Fitting a nanobody to a bacterial NIPSNAP domain

The nanobody considered here covers a surface of a bacterial NIPSNAP domain-containing protein where helices lie beside beta strands. Aromatic and aliphatic side chains share this surface with glutamates, lysines and arginines.

Target sequence: MIIERLTFHVKYGQGDALLGVIREFSKKFASELTGSNNGFRVCTDQTGPMFTVTWDTEFPNLKTWADFEEKSQSVFAREDWQAWFAKMQPLVERGERQLLSVVDM

Starting nanobody: QVQLQESGGGLVQAGGSLRLSCAASGNLSNVLLMGWYRQAPGKEREFVAGILRRGVTIYADSVKGRFTISRDNAKNTVYLQMNSLKPEDTAVYYCAVLKDDPSNLLRSYYYWGQGTQVTVSS

In silico complex, binder last:
């Protein structure tokens, strides 16, 4: 299992705004991009740096992740997605991407 | 801002081998994946093989054990060694580079080569 973790370092005071924008994404685009098999989880950091949001997406393997990234390209070109992205982009100071392999213990 | 040039395609008999090359140029910062996709007539483009930034390789099930991806970082070139070729491997093979957005993370960008034809005759 692979987890793609996006970590957003959100501009001061913009955390609730970012969560609202992410909820809009979930309603409008997530099922179209991922289908029912790609669950995702959004978390806020309670003890580390303030205004940190993580967005984790699960994939069965790296090939499935690569297929998802390629399929996403046509969605990124659409005007409705671009309008959504324009709301999100100014709320984020910087971000990081990790691909994590889940270790069975 | 990334340019990709494939080479090494051609006509080959079933059971034969070919080696594809892809030279990448331009802005190569924040590359996540370099790899190969293919598209047969009337079919969707499909993933073949890729290599991640840290060198982890990924293969489609249909090519595992027959194809090998490798990279020369000094030349910004990725290679696909294709052995034991079958007629169903006939397709246009596209080099691909996936980059992260350096300013924001919900968007990534694919860059594509023009493609090189591989034809496997029986």
């Amino acid at each position: 299992m692979i987890i793609e973790r996006l970590t957003f370092h959100v501009k001061y005071g913009q955390g609730d705004a970012l969560l609202g924008v992410i909820r809009e994404f979930s309603k409008k685009f997530a099922s179209e991009l991922t289908g029912s098999n790609n669950g995702f989880r959004v978390c806020t950091d309670q003890t580390g740096p303030m205004f940190t949001v993580t967005w984790d997406t699960e994939f069965p393997n790296l090939k499935t992740w690569a297929d998802f990234e390629e399929k996403s390209q046509s969605v990124f070109a659409r005007e409705d997605w671009q309008a959504w992205f324009a709301k999100m982009q100014p709320l984020v100071e910087r971000g990081e991407r990790q691909l994590l392999s889940v270790v069975d213990m | 801002q990334v340019q990709l040039q494939e080479s090494g395609g051609g006509l080959v008999q079933a059971g034969g081998s070919l080696r594809l090359s892809c030279a990448a140029s331009g802005n190569l910062s924040n590359v996540l994946l370099m790899g190969w996709y293919r598209q047969a007539p009337g079919k969707e483009r499909e993933f073949v093989a890729g290599i991640l930034r840290r060198g982890v390789t990924i293969y489609a099930d249909s090519v595992k054990g027959r194809f090998t991806i490798s990279r020369d970082n000094a030349k910004n070139t990725v290679y696909l060694q294709m052995n034991s070729l079958k007629p169903e491997d006939t397709a246009v093979y596209y080099c691909a580079v996936l980059k992260d957005d350096p300013s924001n993370l919900l968007r990534s960008y694919y860059y594509w080569g023009q493609g090189t034809q591989v034809t496997v005759s029986s």

Every structure is a computed model, and every verdict on binding is a prediction drawn from it, not a measurement. Numbering runs sequentially along each chain and follows no antibody scheme. Mutations are always in the binder, and each design is built on and compared with the parent sequence, the best one so far.

In CDR3, Leu106 sits among the target's Leu6, Phe8, Trp55, Trp84 and Met88, while Ser108 hydrogen-bonds to target Glu69 and Gln73. Should L106F with S108G be considered a downgrade from the parent sequence?

No, it is predicted to be a lateral move, and the parent stays. Phe106 also reaches target Phe76 and Trp81, while Gly108 gives up the serine's hydrogen bonds. A gain may be cancelling a loss, though the pair cannot establish that.

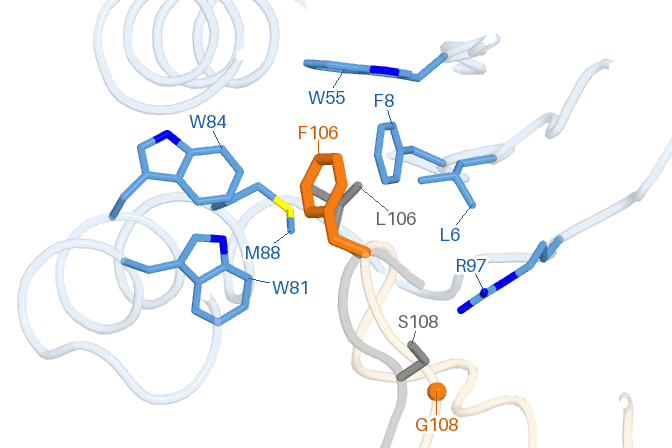
L106F and S108G near target Phe8, Trp55, Trp84 and Arg97, with old side chains gray, new ones orange and target residues blue. The close-ups each come from a single predicted structure, whose polar contacts are dashed; the text follows the consensus of the predictions, so the two can differ.

Asp100, also in CDR3, forms a salt bridge with target Arg97. Is D100N predicted to improve on the parent sequence?

No, it is a step backward and is dropped. Asn100 still lies against Arg97 and hydrogen-bonds to it. Since asparagine is nearly the same shape as aspartate but neutral, the lost charge pairing is the likely cause.

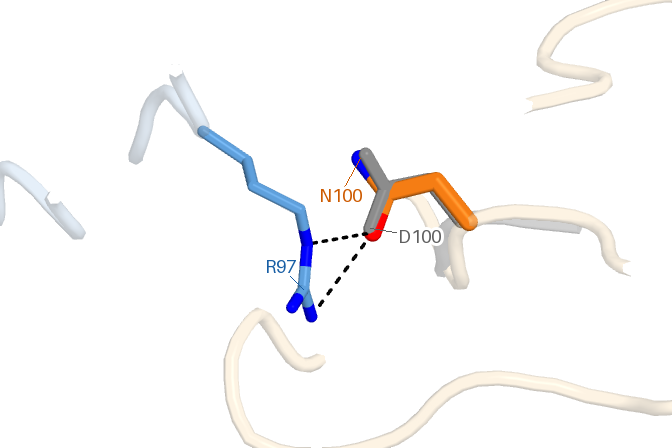
D100N beside target Arg97.

Leu106 occupies the hydrophobic pocket around target Phe8 and Trp84. How does L106V change binding?

It leaves predicted binding as it is, so the parent is kept. The shorter valine no longer reaches target Leu6 but retains Phe8, Trp55, Trp84 and Met88. The pocket appears to accept nonpolar side chains of several sizes.

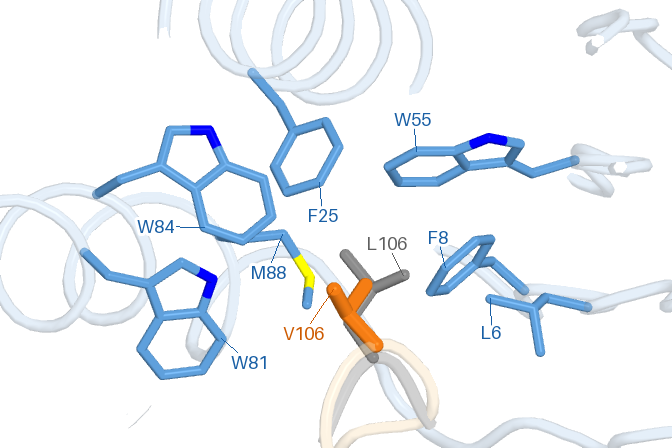
L106V among target Leu6, Phe8, Trp55, Trp84 and Met88.

Asp100 pairs with target Arg97, and the binder's Leu105 lies along target Gly95, Glu96 and Arg97, with a backbone hydrogen bond to that arginine. Do D100G and L105R give better affinity than the parent has?

No, predicted affinity is poorer, and neither is kept. Arg105 preserves the leucine's contacts and adds a hydrogen bond to the Gly95 backbone, but Gly100 makes no lasting contact. Losing the salt bridge probably hurts, as with D100N, although a positive charge beside Arg97 could contribute.

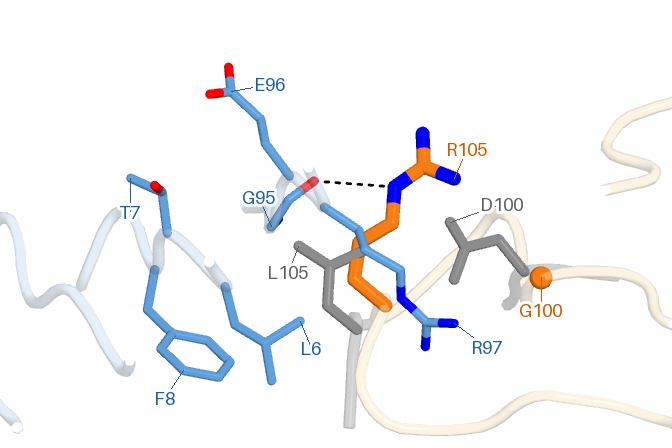
D100G and L105R near target Gly95, Glu96 and Arg97.

With Asp100 bridging to target Arg97 and Leu106 in the hydrophobic pocket, does combining D100P and L106E weaken or strengthen binding?

It greatly weakens predicted binding and is discarded. The model finds no reliable placement for this binder, so there are no new contacts to read. Plausibly, proline removes the salt bridge and constrains the loop, while glutamate brings a charge that is costly to bury among nonpolar groups.

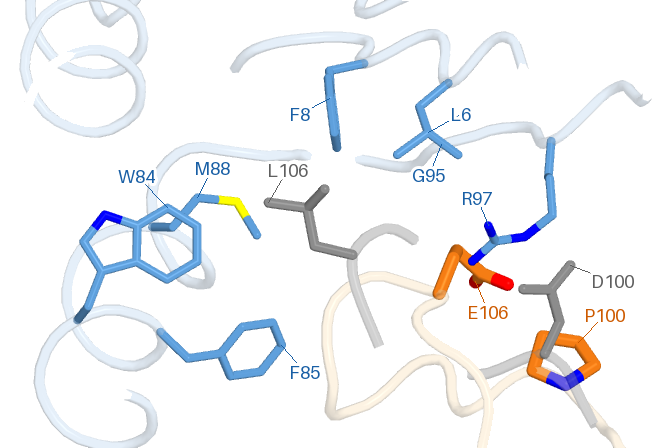
D100P and L106E laid onto the parent's pose, near target Phe8, Trp84, Met88 and Arg97.

Arg107 in CDR3 rests against target Phe76, Trp81 and Phe85, whereas Tyr109 only grazes target Gln73. Should R107N with Y109K count as a downgrade?

No, the prediction is essentially level, and the parent remains. Asn107 keeps Phe85 and hydrogen-bonds to target Gln82, Lys109 stays peripheral, and the binder's Leu106 gains a backbone hydrogen bond with target Trp81. These polar contacts may make up for the reduced aromatic packing.

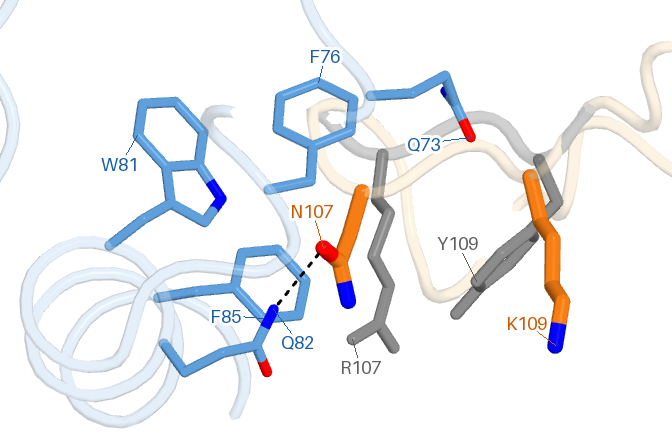
R107N and Y109K near target Gln73, Trp81, Gln82 and Phe85.

Near the base of CDR3, Leu98 contacts target Trp65 and Glu69, two positions before the Asp100 salt bridge. Is L98I with D100T expected to be an improvement?

No, it is a large step backward and is set aside. No dependable bound structure emerges. Threonine cannot supply the charge that pairs with target Arg97, and two beta-branched residues might also distort the loop, but their effects cannot be separated.

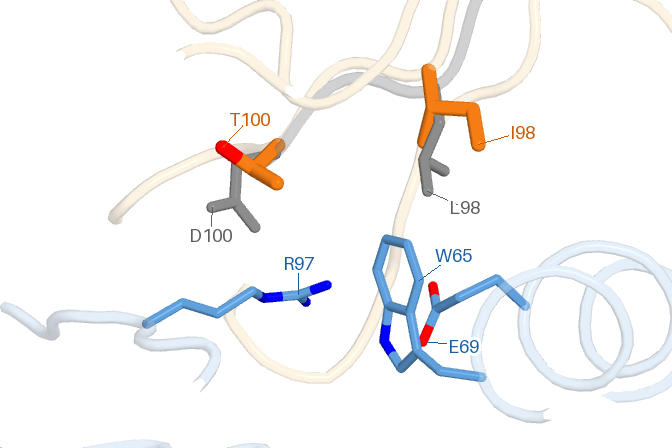
L98I and D100T near target Trp65, Glu69 and Arg97.

Further along CDR3, Asp101 has no persistent contact and Ser103 just brushes target Gln89. What do D101L and S103N do to binding?

Computed binding is about unchanged, and the parent stands. Leu101 finds no partner, and Asn103 only skims target Glu93, Arg94 and Gly95. Both side chains probably lie too far out to matter much.

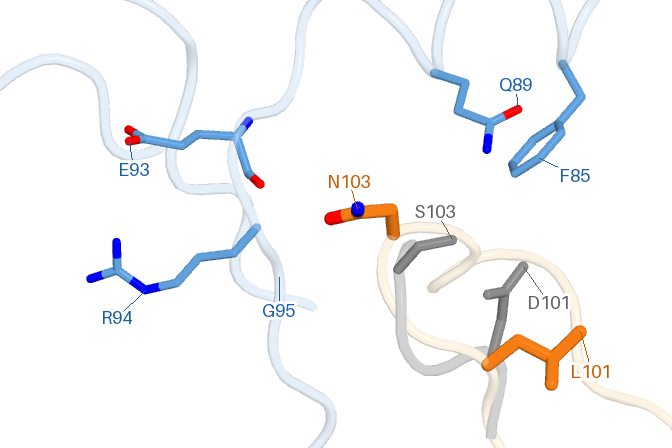
D101L and S103N with target Gln89, Glu93, Arg94 and Gly95.

Leu52 in CDR2 nestles against target Leu62, Trp65 and Leu99, and Arg107 leans on target Phe76, Trp81 and Phe85. Do L52R and R107G improve affinity?

No, predicted affinity is far poorer, and the design is rejected. Its position on the target is too uncertain to interpret. Because an earlier design tolerates asparagine at 107, suspicion falls on placing Arg52 against a nonpolar patch, although glycine could also loosen CDR3.

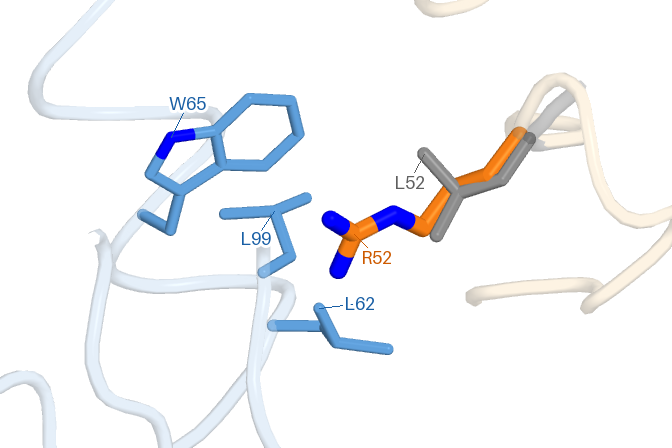
L52R laid onto the parent's pose, beside target Leu62, Trp65 and Leu99.

Ile58 in CDR2 touches target Leu62 and Lys63, while Arg107 meets the aromatic group around target Trp81. Does I58V with R107Y weaken or strengthen binding?

It weakens modelled binding and is not retained. Val58 and Tyr107 touch the same target residues as their predecessors, so the contacts do not explain the decline.

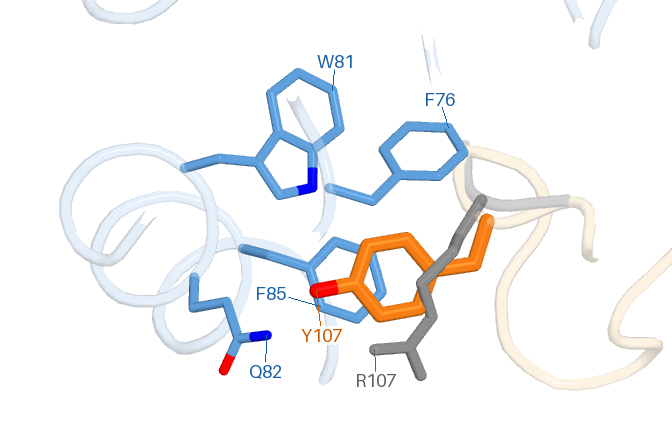
R107Y beside target Phe76, Trp81 and Phe85.

Ser108 hydrogen-bonds to target Glu69 and Gln73, and Tyr110 in CDR3 lies across target Glu69, Glu70 and Gln73. Is S108T with Y110F a downgrade from the parent sequence?

No, it is a predicted upgrade and becomes the new parent. Thr108 keeps the serine's bonds and adds a side-chain hydrogen bond to Gln73, while Phe110 covers the same residues as the tyrosine. The binder's framework also engages further, with Tyr37 and Phe47 hydrogen-bonding to target Ala66 and Asp67, and Asp61 meeting target Lys63. The pair may seat the nanobody better along this helix, but neither mutation can be credited alone.

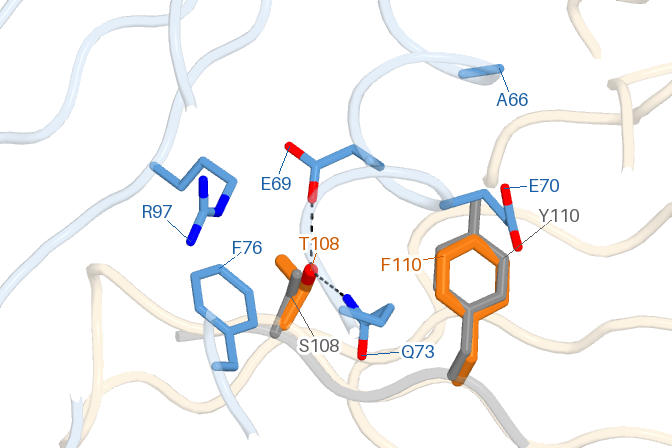
S108T and Y110F near target Glu69, Glu70 and Gln73.

Tyr59 in CDR2 makes only glancing contact with target Lys63, and Leu98 presses against target Trp65 and Glu69. Is Y59T with L98D predicted to improve on this parent?

No, the two are roughly equal, and the parent is unchanged. Asp98 sits near the like-charged Glu69, and the binder's Arg45 loses a salt bridge with target Glu70. Meanwhile Leu32 and Leu33 of CDR1 close onto target Trp65, which may compensate.

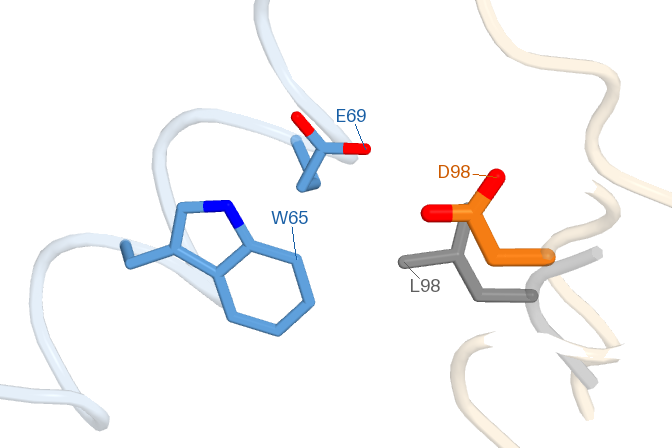
L98D beside target Trp65 and Glu69.

Leu98 still contacts target Trp65 and Glu69, and Phe110 covers target Glu69, Glu70 and Gln73. How does binding change with L98F and the reversion F110Y?

Predicted binding erodes sharply, so both are dropped. The new rings keep the same partners, but the binder's Asp61 loses its salt bridge with target Lys63, and Thr108 its backbone hydrogen bond with target Gln73. Extra bulk at 98 may shift the binder along the helix, and the restored hydroxyl may share the blame.

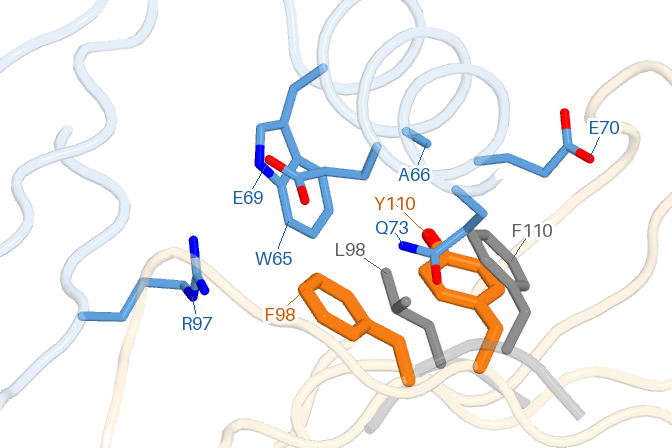
L98F and F110Y near target Trp65, Glu69, Glu70 and Gln73.

In the current parent, Leu105 touches target Leu6, Phe8, Gly95 and Glu96 and has a backbone hydrogen bond with target Arg97. Does L105P give better affinity?

Yes, predicted affinity is better, and Pro105 joins Thr108 and Phe110 in the parent. Proline keeps all those contacts, while the neighbouring Leu106 trades target Leu6 for Phe85. Contacts alone hardly explain the gain, especially as the binder's Asp61 salt bridge lapses. Proline restricts the backbone and may hold the loop in its bound shape.

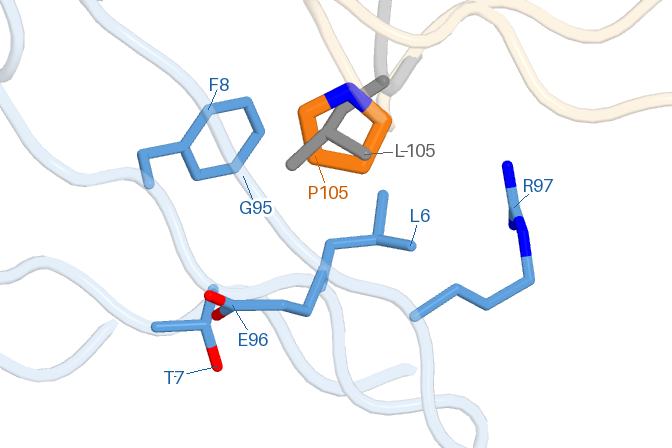
L105P near target Leu6, Phe8, Gly95 and Arg97.

Leu98 remains against target Trp65 and Glu69, and Leu106 now meets target Phe8, Trp55, Trp84, Phe85 and Met88. Does L98D with L106V weaken or strengthen binding?

It strengthens predicted binding, and both mutations are carried forward. Val106 exchanges target Trp55 for Trp81. Asp98 again lies near Glu69, while the binder's Leu33, Phe47 and Asp61 gain contact with target Trp65, Asp67 and Lys63, respectively. Each mutation appears earlier in a neutral design, so the benefit may depend on their combination or on Pro105. Smaller side chains perhaps let the binder settle despite the like charges.

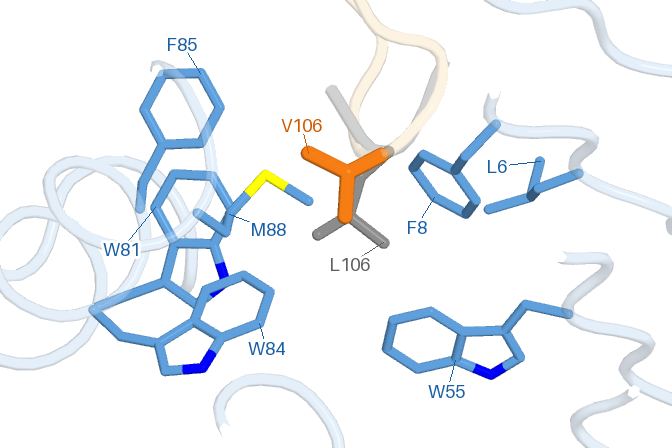
L106V among target Phe8, Trp81, Trp84, Phe85 and Met88.

Ile58 contacts target Leu62 and Lys63, while Arg107 now rests on target Phe76 and Trp81 and hydrogen-bonds with Gln73 and Arg97. Should I58T with R107S be considered a downgrade?

Yes, a large predicted downgrade, and the parent holds. Thr58 keeps Leu62 and bonds to the Lys63 backbone, but Ser107 merely grazes target Phe85, and Thr108 loses its backbone bond with target Gln73. Losing the arginine's contacts probably matters, though a more polar residue at 58 may also cost something.

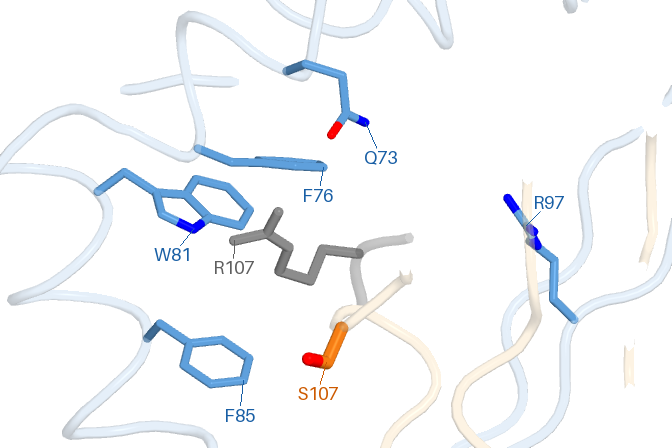
R107S near target Gln73, Phe76, Trp81 and Phe85.

The best design overall carries L98D, L105P, L106V, S108T and Y110F, and is predicted to bind far better than the starting nanobody.

Final sequence: QVQLQESGGGLVQAGGSLRLSCAASGNLSNVLLMGWYRQAPGKEREFVAGILRRGVTIYADSVKGRFTISRDNAKNTVYLQMNSLKPEDTAVYYCAVDKDDPSNPVRTYFYWGQGTQVTVSS

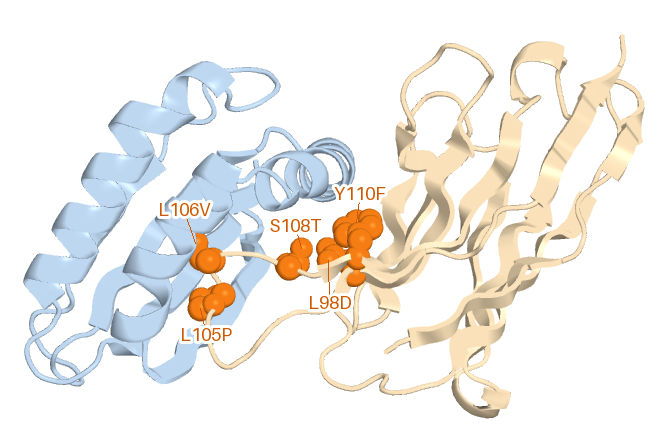
The final complex, with the target pale blue, the binder pale orange and side chains that differ from the start as orange spheres.

The predictions favor a binder whose CDR3 keeps Asp100 paired with target Arg97, sets proline at 105 against the neighbouring strand residues, and offers a nonpolar side chain at 106 to the pocket around target Phe8, Trp84 and Met88, where valine suffices. Along the target helix bearing Glu69 and Gln73, they favor Thr108 together with Phe110, supported by framework contacts. Binder Leu52 and Ile58 are best left hydrophobic beside target Leu62, and arginine is the safest choice at 107, though asparagine is tolerated in one setting. Position 98 accepts leucine or aspartate, and 59, 101, 103 and 109 appear permissive.

The clearest change to avoid is removing the charge at 100. With less certainty, because the evidence comes from paired mutations, the predictions also disfavor charges at 52 or 106, an aromatic ring at 98, and very small residues at 107.